Target, a type II toxin-antitoxin system MqsR family toxin from Bacillales: MMSEDHFVRDRIASFAEVEMLINTARDILHSENYYLEIQRNRRGEDPLDAFSTKNTLLALGFDVDDIAAEIRSLRLSDYVKTTVDLKRPDSPEFWVFEKTIQNRSVYIKFKIRHVKNKKIFCMSFHFPKWPITKKPYA

Starting nanobody binder, numbered sequentially along its chain: DVQLQESGGGLVQAGGSLRLSCAASGSVSDFLVMGWWRQAPGKEREFVARINFLGQTTLADSVKGRFTISIDSAENTLALQMNRLKPEDTAVYYCFAFLDGQYWGQGTQVTVSS

This is the structural model for those sequences.
Amino acid sequence: MMSEDHFVRDRIASFAEVEMLINTARDILHSENYYLEIQRNRRGEDPLDAFSTKNTLLALGFDVDDIAAEIRSLRLSDYVKTTVDLKRPDSPEFWVFEKTIQNRSVYIKFKIRHVKNKKIFCMSFHFPKWPITKKPYA
Amino acid sequence: DVQLQESGGGLVQAGGSLRLSCAASGSVSDFLVMGWWRQAPGKEREFVARINFLGQTTLADSVKGRFTISIDSAENTLALQMNRLKPEDTAVYYCFAFLDGQYWGQGTQVTVSS
Repeated sequence: MMSEDHFVRDRIASFAEVEMLINTARDILHSENYYLEIQRNRRGEDPLDAFSTKNTLLALGFDVDDIAAEIRSLRLSDYVKTTVDLKRPDSPEFWVFEKTIQNRSVYIKFKIRHVKNKKIFCMSFHFPKWPITKKPYA
Repeated sequence: DVQLQESGGGLVQAGGSLRLSCAASGSVSDFLVMGWWRQAPGKEREFVARINFLGQTTLADSVKGRFTISIDSAENTLALQMNRLKPEDTAVYYCFAFLDGQYWGQGTQVTVSS
């Protein structure tokens, strides 16, 4: 089964865009009425995949508060890319970061949603299958 | 979806003042962040000021004490009051807002002559 990776558009956001995104996510996660939603499994994903979000969180011993803390501490140098779902181009973009957690590389992909509550949707929080070789502001 | 329009730019002598305004098509009270960035010729776009949904303001060190950011809910605008302008403040000033995505205005030129 082919992944949805063939239906995405990647771009490198400007320094200004990334800095404002990071600051906004941090402000949301410091507020009292935020929600952090985590997609632990993707449709069609091998449940034994060591590089899934579910299994990565188990390996790290992370709960939702730990994920929130890692997103709050993102730096510009952690930024990888910005991704648009070509099937839903009007939806908010996904923001991709990489950072070292417990001496391991972790791929973090999330977006901010404008709904009644301030929400961060984390689509991915997992060990990468392939090395992250390029971070434009590192 | 969200449209931002800056106004109030122009030519001013050093030591003078300008007030920039940014009109938004949505309610300014609904944005998570609004703010201002600027870009001088040959330089990267740089942060100037922002105000978040908690009412907290942040200004760049280079403009602290001279610039003030505010929201006028009655006029549905974001404002940047710029006092004691210096030639190094010369730039295109961009209004910025964050809702679900990031939105930028087209920019307004501020030129400070010595």

All structures and binding outcomes here are computed predictions, and none comes from an experiment.

## Mutant 1: F96E

The starting design has no reliable pose, so the contacts of its CDR3 residue F96 are unknown. What does F96E do?

The mutant underperforms in silico, and the starting design remains the current lead. Replacing the aromatic ring with a charge leaves the pose unresolved, so contacts cannot explain the result.

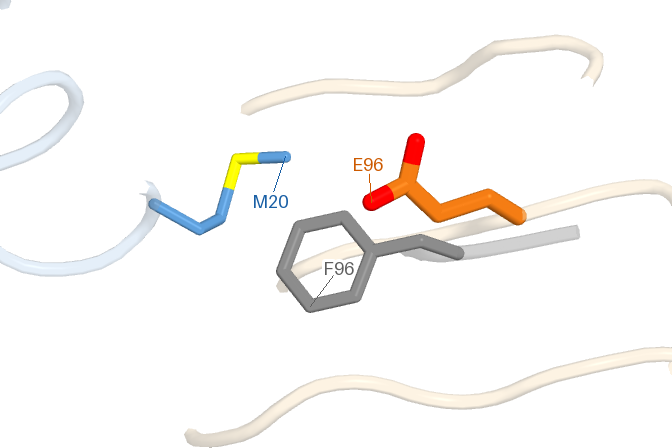
F96E near target M20, with the old side chain in gray, the new one in orange and target residues in blue. Throughout, dashed lines are the polar contacts of just the one model drawn; the description keeps to bonds found in a majority of the models.

## Mutant 2: L99Y

Binder L99, also in CDR3, likewise has no known partners. How does L99Y fare?

It comes out ahead in the prediction and becomes the current lead. The binder now has a credible pose, with Y99 against target H114. An aromatic ring may suit the flat histidine side chain better than leucine does.

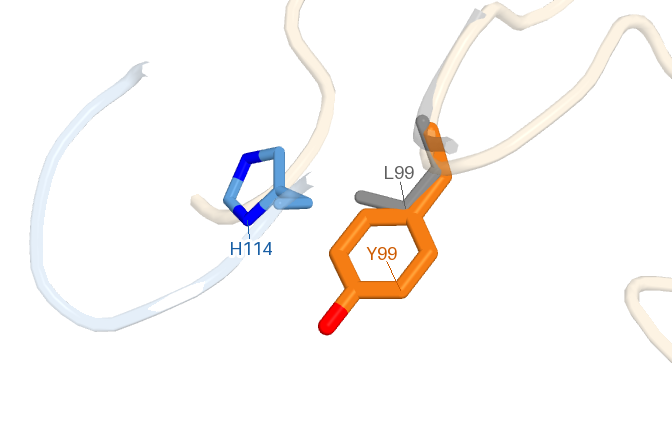
L99Y beside target H114.

## Mutant 3: F98Y

In CDR3, F98 rests against target M20, L21, T24 and I112. What happens when F98Y adds a hydroxyl?

The modelled interaction gets stronger, and the substitution is kept. Y98 holds on to target M20, L21 and T24 but leaves I112. No new hydrogen bond appears, so the contacts do not account for the gain.

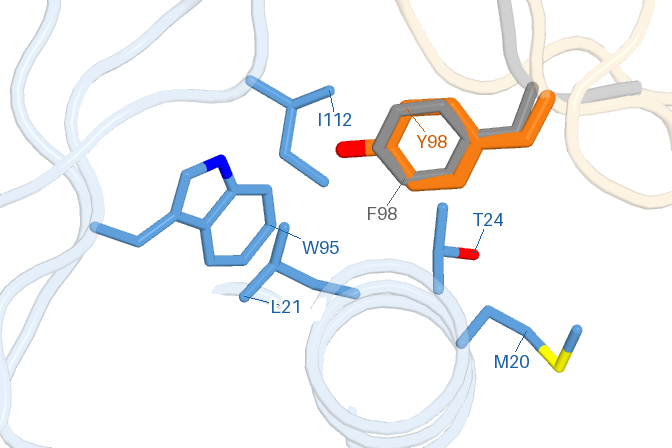
F98Y among target M20, L21, T24, W95 and I112.

## Mutant 4: N52A

The CDR2 residue N52 touches target D27 and hydrogen-bonds to it. What follows from N52A?

This substitution is computed to be highly unfavorable, and no dependable pose remains. Alanine lacks the amide that can donate a hydrogen bond to aspartate, which suggests that this bond helps anchor CDR2.

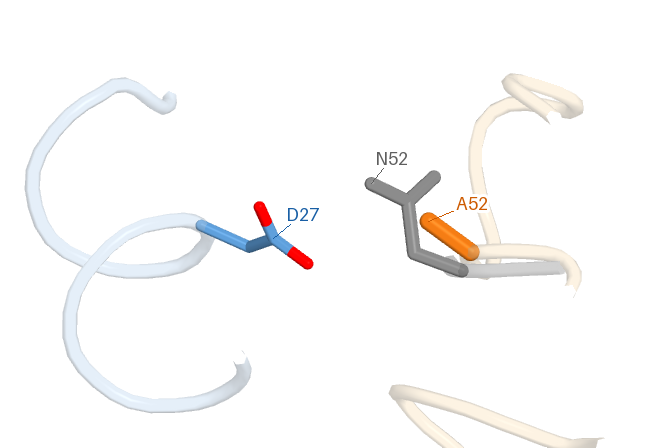
N52A laid onto the earlier design's pose, beside target D27.

## Mutant 5: Y98W

Binder Y98 lies along a target helix at M20, L21 and T24. How does the larger ring of Y98W compare?

It comes out far behind in the prediction, with no settled binding position. Phenylalanine and tyrosine both fit here, so tryptophan's double ring is probably too bulky or poorly shaped for the space.

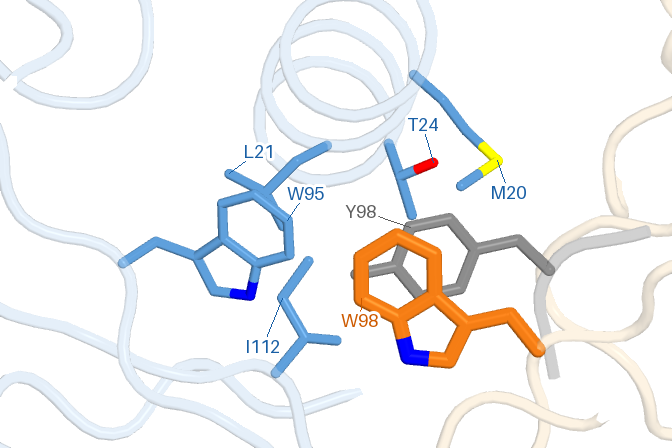
Y98W among target M20, L21, T24, W95 and I112.

## Mutant 6: R50S+Y98F

R50 in CDR2 contacts target N23, while binder Y98 meets target M20, L21 and T24. What is the effect of R50S+Y98F?

The pair is expected to reduce affinity sharply, and the pose becomes uncertain. Y98F undoes an earlier gain, but F98 has supported a pose before, so losing the long, positive arginine may add to the cost. R50S is not tested alone.

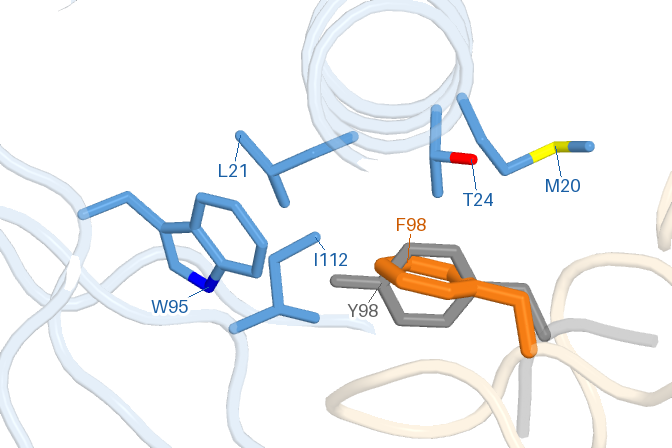
The Y98F substitution, with target M20, L21, T24, W95 and I112.

## Mutant 7: V33I+D100Y

V33 in CDR1 sits against target M20 and T24, and D100 in CDR3 grazes target P92 and H114. What if V33I+D100Y enlarges both?

The modelled interaction gets much weaker, and the binder cannot be placed reliably. Crowding at the helix and trading a small acid for a ring are both plausible causes, which this mutant cannot separate.

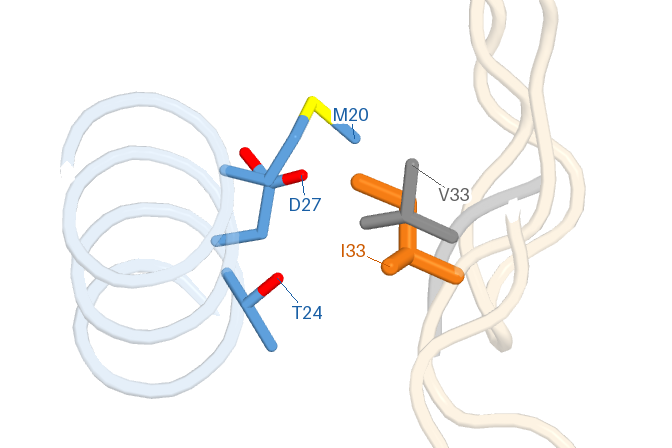
The V33I substitution, with target M20, T24 and D27.

## Mutant 8: F31E+V33I

Within CDR1, F31 only brushes target H114, while V33 contacts target M20 and T24. How does F31E+V33I perform?

It underperforms by a wide margin in silico and yields no trustworthy pose. Both mutants carrying V33I lose heavily, hinting at limited room there, though each has a second substitution that could be responsible.

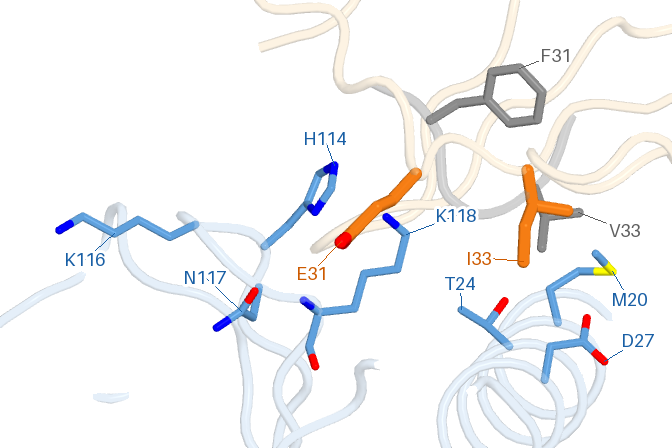
F31E+V33I laid onto the earlier design's pose, with target residues including M20, T24, D27, H114 and K118.

## Mutant 9: Q102L

Q102 in CDR3 leans on target E17 and hydrogen-bonds to its backbone. What does the nonpolar side chain of Q102L bring?

The substitution is computed to be unfavorable, so the current lead still carries just L99Y+F98Y. L102 touches target E17 without the hydrogen bond. Elsewhere, binder Y99 gains packing against target H114, while binder Y98 loses target M20. In this setting, the losses seem to outweigh the gain.

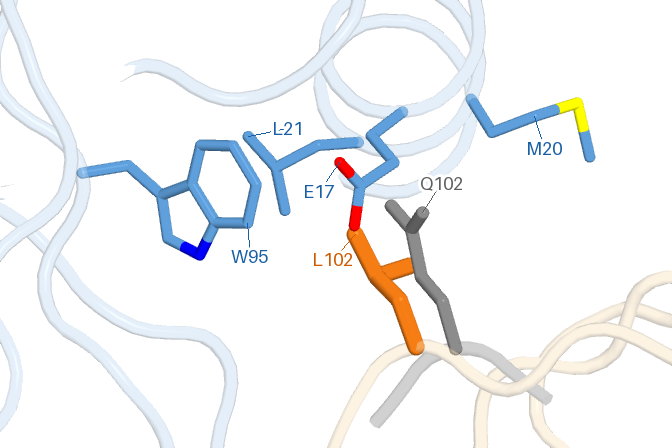
Q102L near target E17, M20, L21 and W95.

## Mutant 10: V33A

Binder V33 presses against target M20 and T24. What happens when V33A trims it to a methyl group?

The mutant outperforms the current lead in silico and replaces it. A33 makes only slight contact with target T24, but binder R50 gains a salt bridge to target D27, and binder Y98 reaches target I112. A smaller residue may let its neighbors settle more closely onto the target.

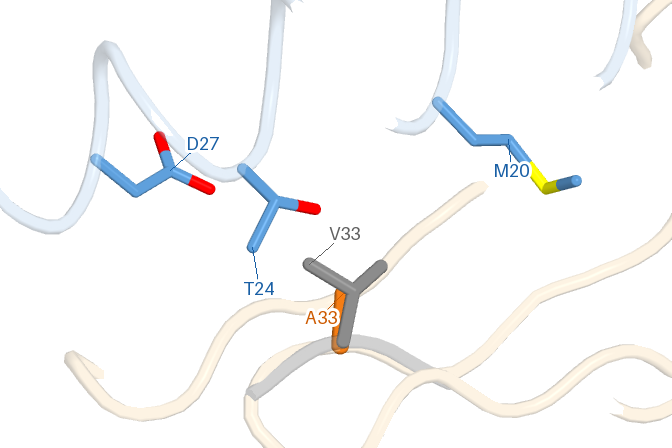
V33A beside target M20, T24 and D27.

## Mutant 11: Y98G

Binder Y98 now contacts target M20, L21, T24 and I112. Where does Y98G leave the design?

It falls far behind in the prediction and has no well-defined pose. Glycine probably leaves this largely hydrophobic patch uncovered, and it may also loosen CDR3.

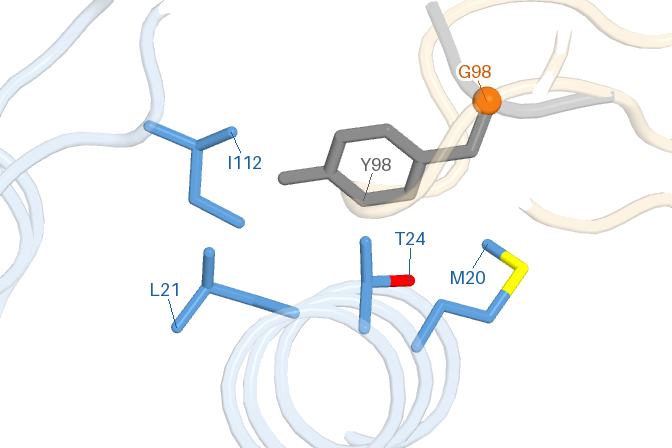
Y98G laid onto the earlier design's pose, with target M20, L21, T24 and I112.

## Mutant 12: L32I+Y99D

L32 in CDR1 nestles among target T24, H114 and K118, while binder Y99 now just skims H114. What comes of L32I+Y99D?

The pair is expected to reduce affinity greatly. I32 keeps leucine's partners and adds target I28, and D99 lies against target H114, but framework E44 loses target F15. These contacts hardly explain so large a drop. Losing the ring at 99 or shifting the branch point at 32 could each contribute.

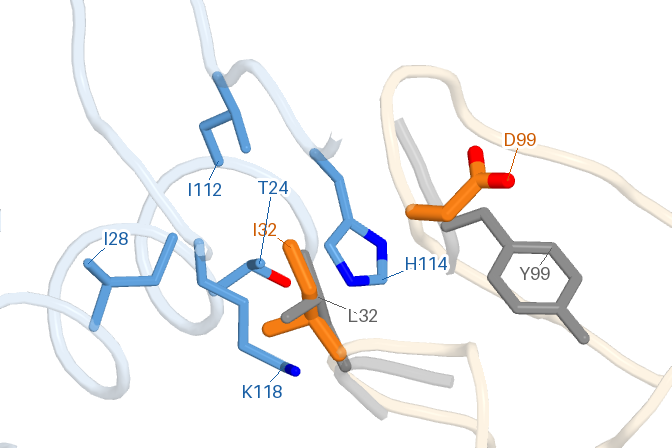
L32I+Y99D with target T24, I28, I112, H114 and K118.

## Mutant 13: F31W+L32I

In the current lead, F31 has no consistent partner, and L32 meets target T24, H114 and K118. How does F31W+L32I compare?

The modelled interaction gets weaker. W31 grazes target K118, and I32 again adds target I28. That extra contact now appears in two losing mutants, so touching more residues need not mean a better fit. Neither substitution can be singled out.

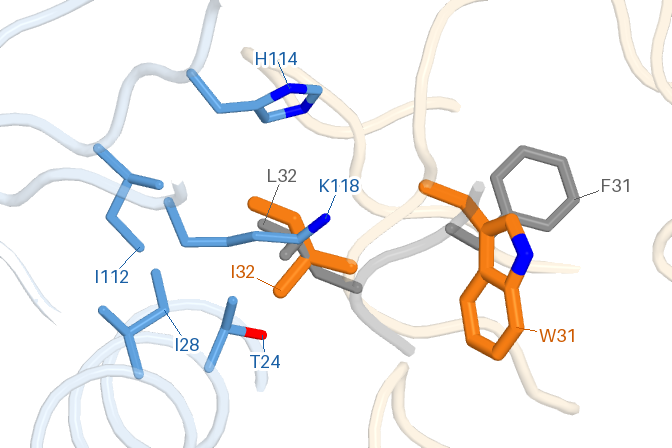
F31W+L32I with target T24, I28, I112, H114 and K118.

## Mutant 14: F53L

F53 in CDR2 spans target D27, I28, S31 and K118. What does F53L change?

This mutant underperforms in silico. L53 retains target D27 and K118 but loses I28 and S31, and binder E44 parts from target F15. Leucine, though hydrophobic, seems too small to cover the same surface as the ring.

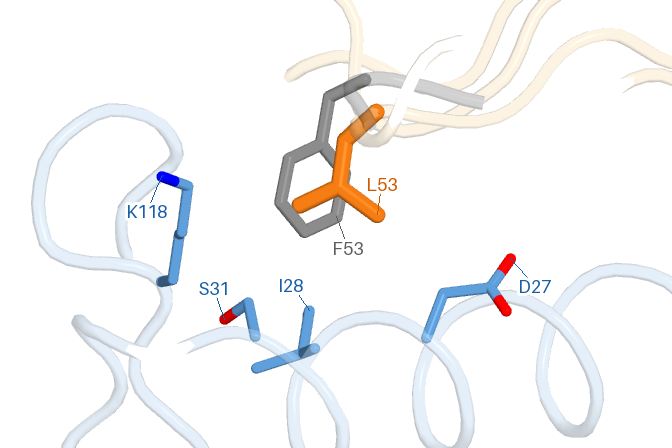
F53L among target D27, I28, S31 and K118.

## Mutant 15: D100E+Q102L

Binder D100 lightly contacts target P92, I112 and H114. Binder Q102 rests on target E17 and M20 and hydrogen-bonds to the E17 backbone. How does D100E+Q102L fare?

The pair is expected to enhance affinity and is carried forward. E100 fits against target P92, R113 and H114, forming a salt bridge with R113 and a hydrogen bond to the H114 backbone. L102 still touches target E17 and M20 but lacks glutamine's hydrogen bond. Binder R50 and Y99 gain hydrogen bonds to target T24 and the H114 backbone, respectively, while binder Y98 loses target I112.

Glutamate's extra methylene plausibly brings the charge within reach of R113. Since Q102L alone is unfavorable in an earlier lead, D100E is the likelier source of the gain, but it is never tested separately.

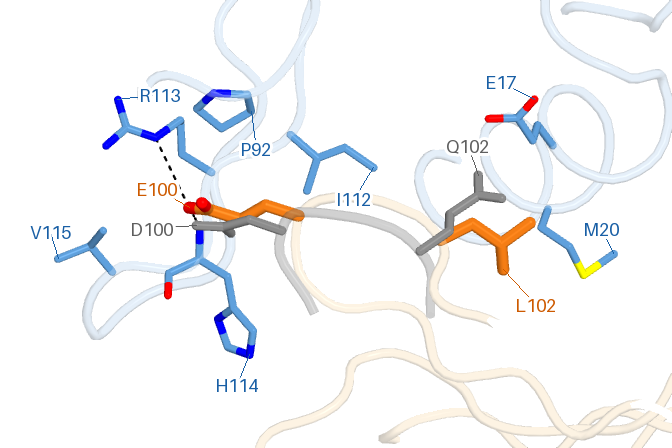
D100E+Q102L with target E17, M20, P92, I112, R113, H114 and V115.

## The final design

The best design overall carries V33A+F98Y+L99Y+D100E+Q102L. It comes out far ahead of the start in the prediction, with a confidently modelled interface.

Its sequence: DVQLQESGGGLVQAGGSLRLSCAASGSVSDFLAMGWWRQAPGKEREFVARINFLGQTTLADSVKGRFTISIDSAENTLALQMNRLKPEDTAVYYCFAYYEGLYWGQGTQVTVSS

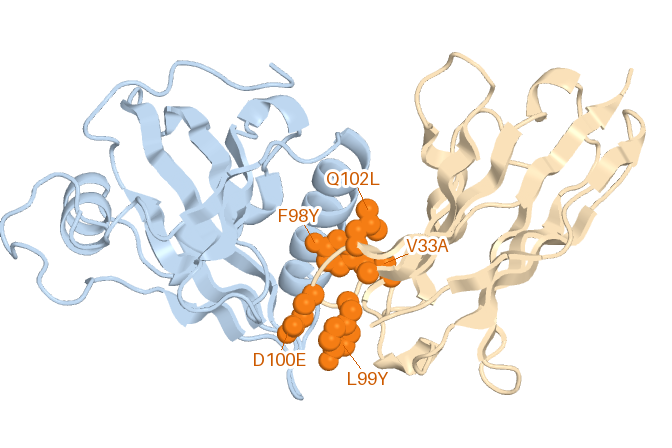
The whole final complex, with the target in pale blue, the binder in pale orange and side chains that differ from the start as orange spheres.

## What this target wants from a binder

The predictions favor hydrophobic cover for the target helix around M20, supplied by binder W37, F47, F96, Y98 and L102, with W104 on target A16. Position 98 does best with tyrosine, ahead of phenylalanine and far ahead of tryptophan or glycine. Nearby, position 33 prefers a small alanine.

Further along the helix, the models favor polar partners for target D27: a positive charge at binder 50 and a hydrogen-bonding amide at 52. An aromatic ring at binder 53 extends the contact to target I28 and S31. Around target R113 and H114, the favored combination is leucine at binder 32, tyrosine at 99 and a long acidic side chain at 100.

The predictions argue against glutamate at binder 96, alanine at 52, leucine at 53 and Q102L on its own. Isoleucine at 32 or 33, serine at 50, aspartate at 99, tyrosine at 100 and glutamate or tryptophan at 31 also call for caution, although each is seen only alongside another substitution.